# Editing a minibinder against NADH-quinone oxidoreductase subunit I

The target was NADH-quinone oxidoreductase subunit I from Paraclostridium bifermentans.

Target sequence: MDNIIQKIIEIHSKLTLKVANTKVLKKIAKLHGNVINDYSKCIYCNICENKCPIGAIKVEPILLQWNIDNDKCLRCLKCIKYCPKGSISLNKNK

Starting binder sequence: SERMLARKILREVLREIKKMVPPGKKPSEKQVNKAINKVFQKNLDISVGAARIIIEVGGIIVKYGMMNEEYLLDYLDEMMAEMEAAQAAAHQ

Here is the predicted structure of the unmutated complex.
Amino acid sequence: MDNIIQKIIEIHSKLTLKVANTKVLKKIAKLHGNVINDYSKCIYCNICENKCPIGAIKVEPILLQWNIDNDKCLRCLKCIKYCPKGSISLNKNK
Amino acid sequence: SERMLARKILREVLREIKKMVPPGKKPSEKQVNKAINKVFQKNLDISVGAARIIIEVGGIIVKYGMMNEEYLLDYLDEMMAEMEAAQAAAHQ
């Protein structure tokens, strides 16, 4: 919703990509929230799966399943950037 | 039209499946998923509704081993017509 929040997310994604795979940075990445998918917009093209550098996303069209392991996710936000339908977002709960 | 695009995309999906599946063999769910993913990545302007109908056709292919293009296109046409009618009713 807020452009300021989106800019903060983009800056953090650039920083997390530079220092990926440490336990401390994964803990900090989870504080950005959970990556979620709006299934009403999703076409199951699996671009997000292909763009995920850690393999956290699995897309299976026949099963109508889109799944992400948020514990593995680095919050790099590439899946959000490259989704052609804008179905994926970062939900910062609480 | 959206129907014409959907028909084109279904034909592309069937073509991709035939590349993966030897003659006389039944397509697997994994093979059909792969074909759908590949074709949708080339056709990003497909609507969510049309995408869901084509995925449903993929399910028919997996369940029955049905690869007859004419029957599958007829099913697609019927489902697209139902979707269009439902959309028209919702806008009244």

All structures and binding outcomes here were predicted by computer, and none was measured.

Round 1. In this model, S47K appeared to leave the binder worse at binding the target. Ser47, in a binder loop, had only grazed target Ile43, and the lysine variant could not be placed reliably. A long cationic side chain may have been unwelcome near target Lys85.

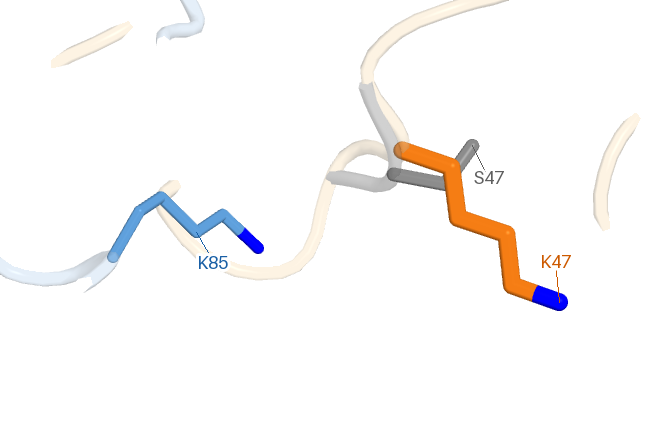
S47K near target Lys85, with the old side chain in gray, the new one in orange and the target in blue. Only one of the repeated predictions is pictured each time, with dashes for its possible hydrogen bonds; the text follows the consensus of the predictions, so the two can differ.

Round 2. Once R52Y was introduced, the predicted interaction weakened. Arg52, on binder helix 3, had hydrogen-bonded to the backbone of target Tyr39. The variant had no dependable bound structure, but a rigid ring would plausibly struggle to match the reach of arginine.

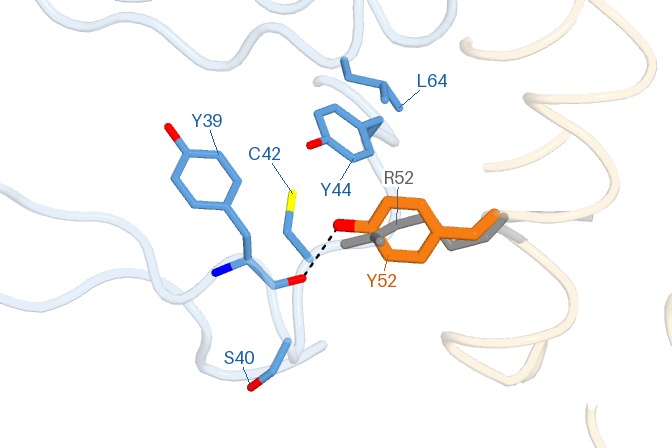
R52Y with target Tyr39, Ser40, Cys42, Tyr44 and Leu64.

Round 3. F40M pushed predicted binding upward. On binder helix 2, methionine lay against target Cys45 as phenylalanine had, while binder Asn37 gained hydrogen bonds to target Asn46 and the backbone of Tyr44. A flexible side chain, still nonpolar, probably let the helix settle more comfortably. The variant became the parent sequence.

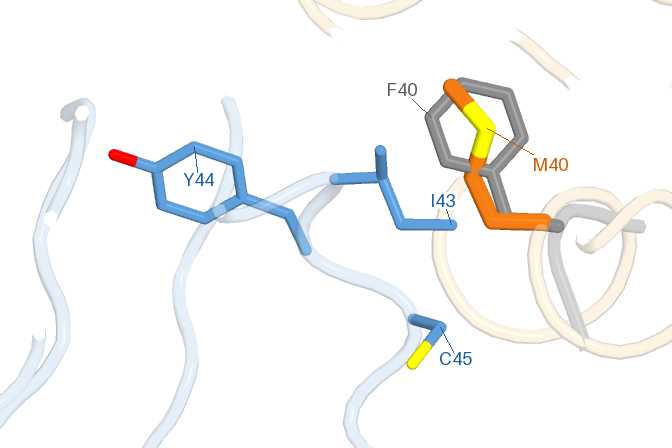
F40M with target Ile43, Tyr44 and Cys45.

Round 4. When it came to Q41M, modelled binding got worse. Gln41, on binder helix 2, had rested against target Cys45 and Ile47 and hydrogen-bonded to Asn46 and the Cys45 backbone. Methionine kept only the Ile47 contact, suggesting that the polar amide mattered here.

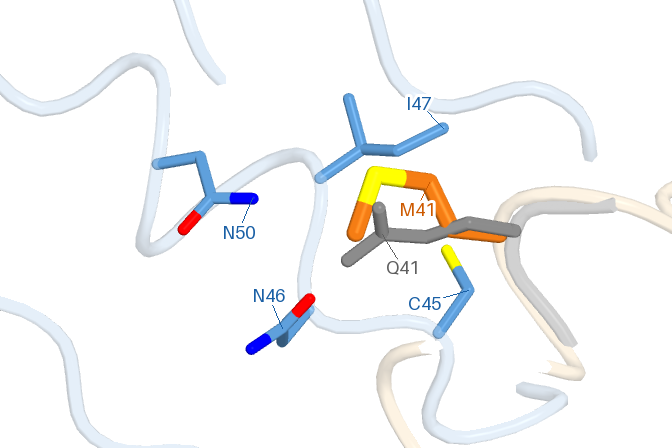
Q41M with target Cys45, Asn46, Ile47 and Asn50.

Round 5. Edited by L44V, the binder was expected to bind more strongly. This loop residue gave up contact with target Ile47 but retained its packing against Pro84 and its backbone hydrogen bond to Lys85. The shorter, beta-branched valine may have suited the loop, although the contacts did not explain the gain. The edit was kept.

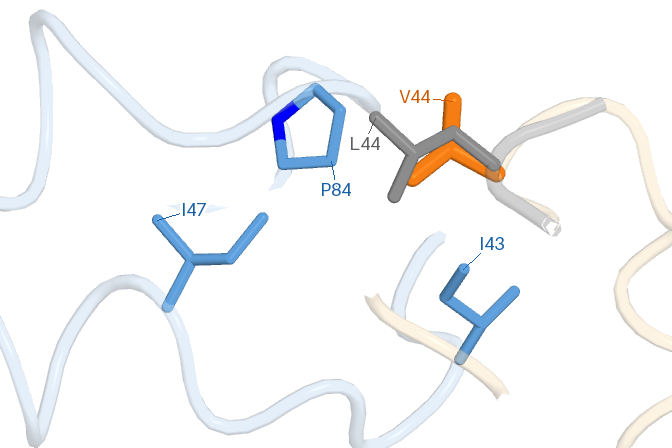
L44V with target Ile43, Ile47 and Pro84.

Round 6. In the model, S47D left the binder about as good at binding as the parent sequence. Serine's glancing touch on target Ile43 gave way to an aspartate with no lasting partner. Beside S47K, this suggested that the loop position tolerated a short acid better than a long base. Serine was retained.

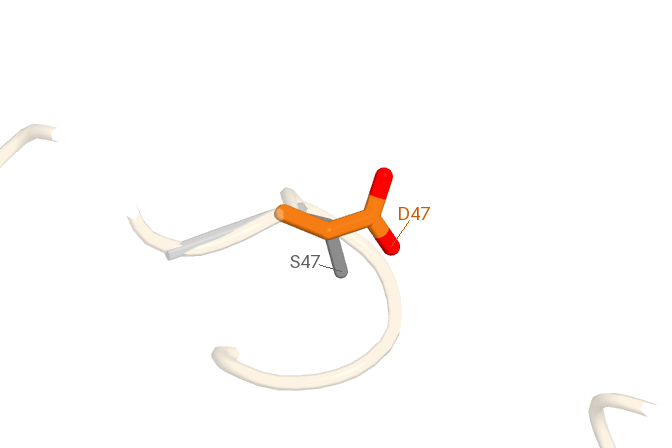
S47D, with no target residue near enough to draw.

Round 7. With I55E introduced, the computed interaction weakened sharply. Ile55, on binder helix 3, had nestled among target Tyr44, Pro61 and Leu64, and no trustworthy complex emerged with glutamate. The likely cause was the cost of burying a charge among largely nonpolar side chains.

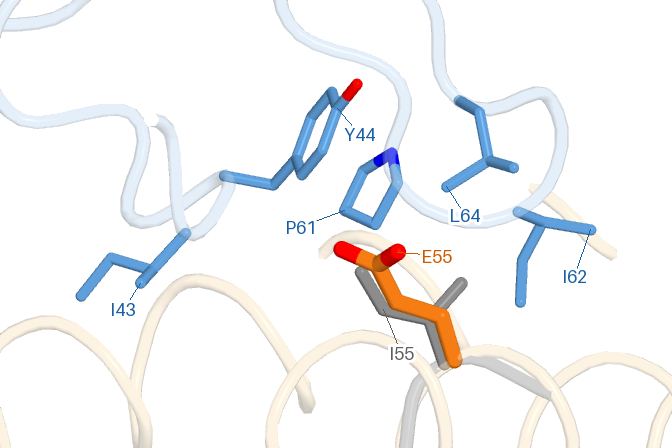
I55E, laid onto the parent's pose, with target Ile43, Tyr44, Pro61, Ile62 and Leu64.

Round 8. Q41F drove predicted binding far downward. The ring touched target Ile47 and Asn50 but could not reproduce glutamine's hydrogen bonds to Cys45 and Asn46. Methionine had lost those bonds too, so phenylalanine's bulk and rigidity may have accounted for the larger penalty.

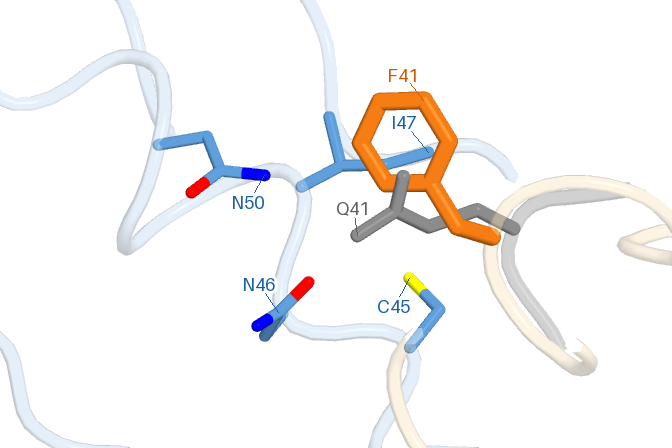
Q41F with target Cys45, Asn46, Ile47 and Asn50.

Round 9. As for M40E, modelled binding got much worse. Binder Met40 had leaned on target Cys45, whereas the glutamate variant found no convincing placement. Since phenylalanine and methionine had both been accommodated, the site appeared to need a nonpolar occupant.

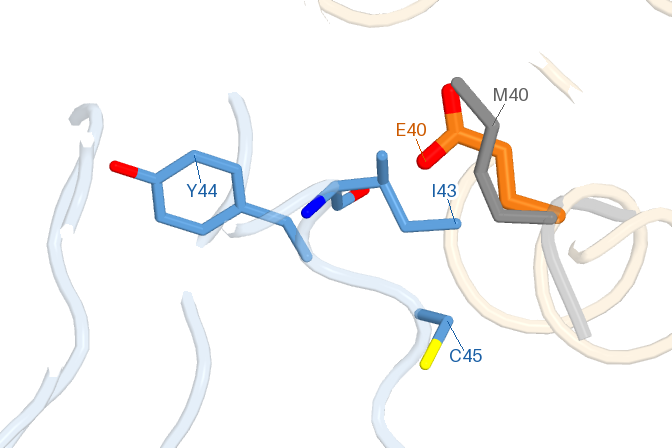
M40E with target Ile43, Tyr44 and Cys45.

Round 10. Carrying V48M, the binder was predicted to bind less strongly. On binder helix 3, both valine and methionine met target Ser40 and Lys41, so the contacts left the loss unexplained. The longer chain may have sacrificed flexibility without finding a new partner.

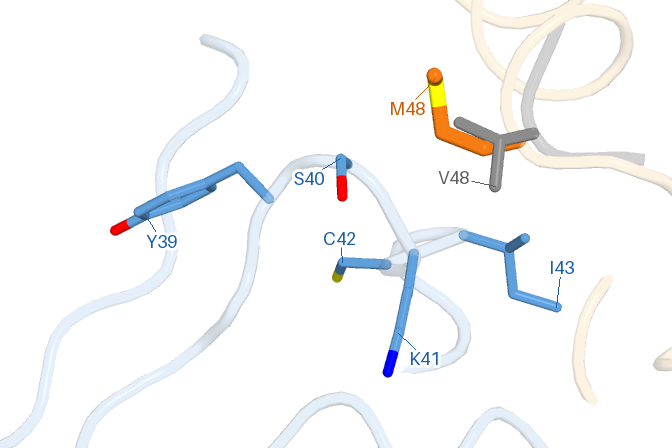
V48M with the target stretch from Tyr39 to Ile43.

Round 11. In this model, N37M appeared to make the binder better at binding the target. On binder helix 2, methionine forfeited asparagine's hydrogen bonds to target Tyr44 and Asn46, stayed against Asn46 and Pro61, and newly reached Val59. Broader nonpolar contact seemingly outweighed those bonds, which had to compete with water. The edit entered the parent sequence.

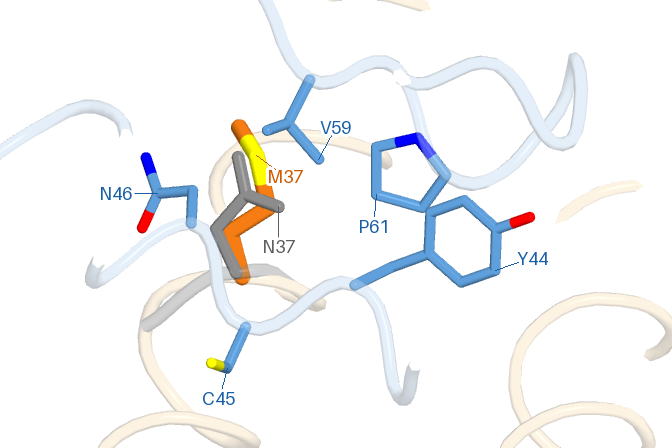
N37M with target Tyr44, Cys45, Asn46, Val59 and Pro61.

Round 12. After K42E was introduced, the predicted interaction persisted essentially unaltered. Neither lysine nor glutamate at this position on binder helix 2 engaged the target consistently, which probably explained the indifference to charge reversal. The edit was not carried forward.

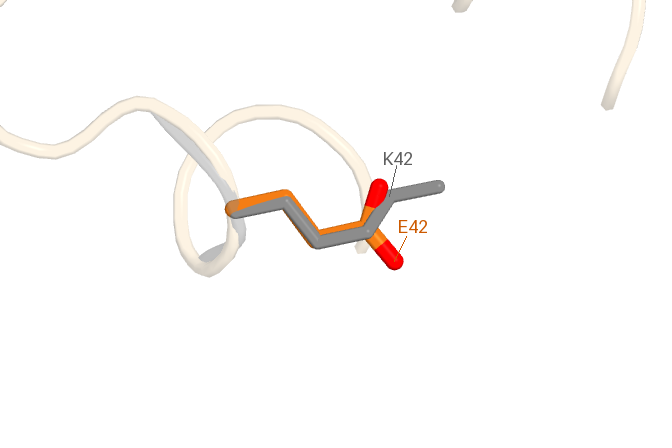
K42E, with no target residue within drawing range.

Round 13. R52L pushed computed binding steeply downward. In the parent sequence, Arg52 only brushed target Tyr39, Tyr44 and Leu64, yet the leucine variant had no reliable binding mode. Such light contacts did not explain so large a loss. Together with R52Y, it suggested that arginine's charge or reach mattered.

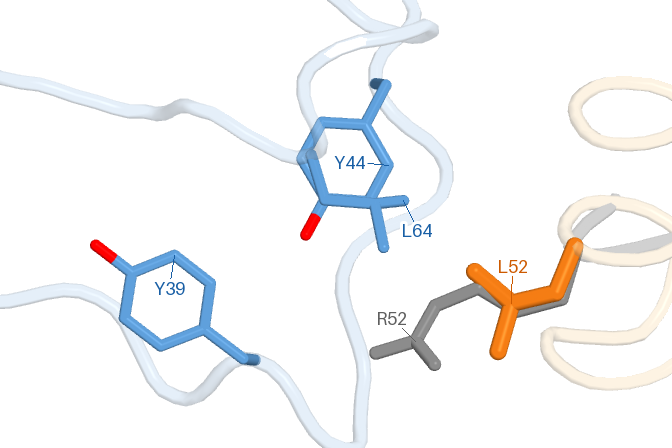
R52L with target Tyr39, Tyr44 and Leu64.

Round 14. In the case of M79K, predicted binding got better. Neither side chain at this site on binder helix 4 held any contact with the target, although binder Ile55 picked up target Ile62. The effect was presumably indirect, and its mechanism remained unclear. The edit was carried forward.

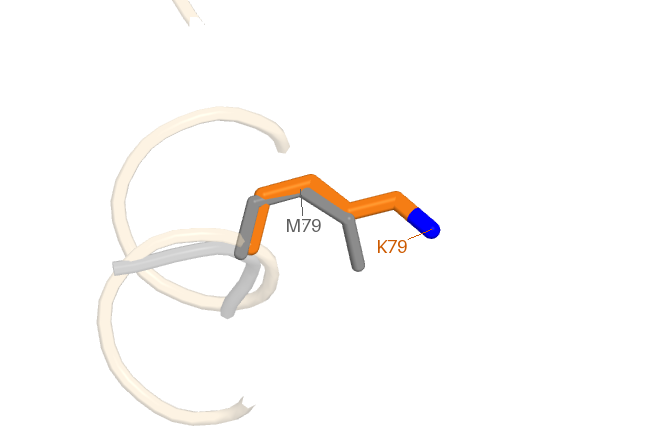
M79K, with no target residue close enough to show.

Round 15. Edited by A51I, the binder was expected to bind less strongly. Both residues, on binder helix 3, sat against target Ile43, which binder Met40 now also reached. However, binder Ile46 lost its contact with Ile43 and its backbone hydrogen bond to target Lys85. The added bulk may have pried that loop away.

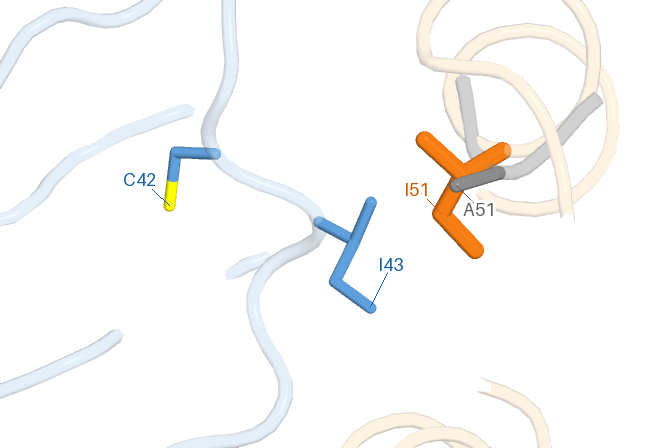
A51I with target Cys42 and Ile43.

Round 16. In the model, I55L left the binder worse at binding the target. Leucine preserved isoleucine's contacts with target Tyr44, Pro61 and Leu64 but missed Ile62. Binder Ile36 gained contact with Ile62 as binder Glu29 lost it, and Glu29 and binder Asn33 both parted from target Glu60. Shape seemed to matter at position 55 as well as hydrophobicity.

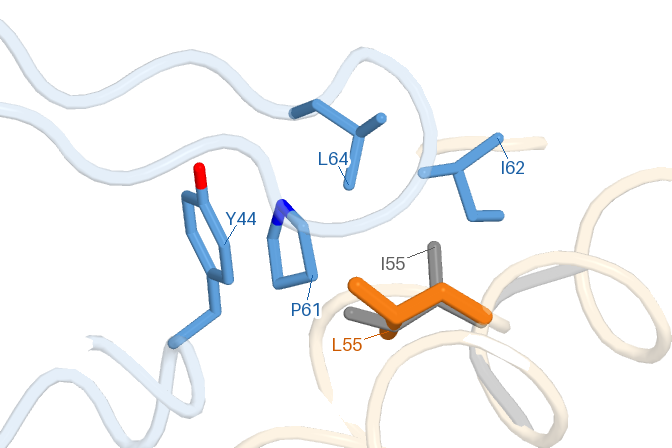
I55L with target Tyr44, Pro61, Ile62 and Leu64.

The best design carried N37M+F40M+L44V+M79K. Its interface was modelled with confidence, and it was predicted to bind far better than the starting binder.

Final binder sequence: SERMLARKILREVLREIKKMVPPGKKPSEKQVNKAIMKVMQKNVDISVGAARIIIEVGGIIVKYGMMNEEYLLDYLDEKMAEMEAAQAAAHQ

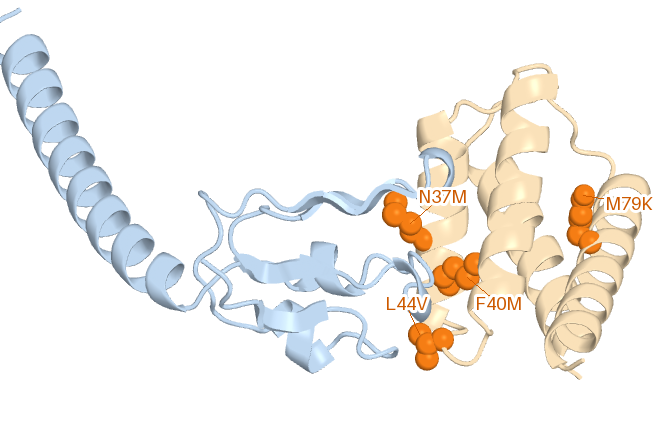
The final complex, with the target in pale blue, the binder in pale orange and the side chains that differ from the start as orange spheres.

The predictions favored closely fitted nonpolar side chains over the target stretches from Ile43 to Cys45 and from Val59 to Leu64. On the binder, these were flexible methionines at 37 and 40, a small alanine at 51 and isoleucine at 55. Compact valines were preferred at 44 and 48, against target Pro84 and against Ser40 and Lys41, respectively. Binder Glu29, Val32, Asn33 and Ile36 also covered the region around target Pro61 and Ile62, but were never varied.

Among polar features, the predictions favored binder Gln41 bonded to target Cys45 and Asn46, binder Arg52 near the target Tyr39 backbone, and loop backbone bonds from binder positions 44 and 46 to target Lys85. Away from the interface, lysine was preferred to methionine at 79. The predictions argued against glutamate at binder position 40 or 55, lysine at 47, hydrophobic replacements at 41 or 52, added bulk at 48 or 51, and even the altered branching of leucine at 55.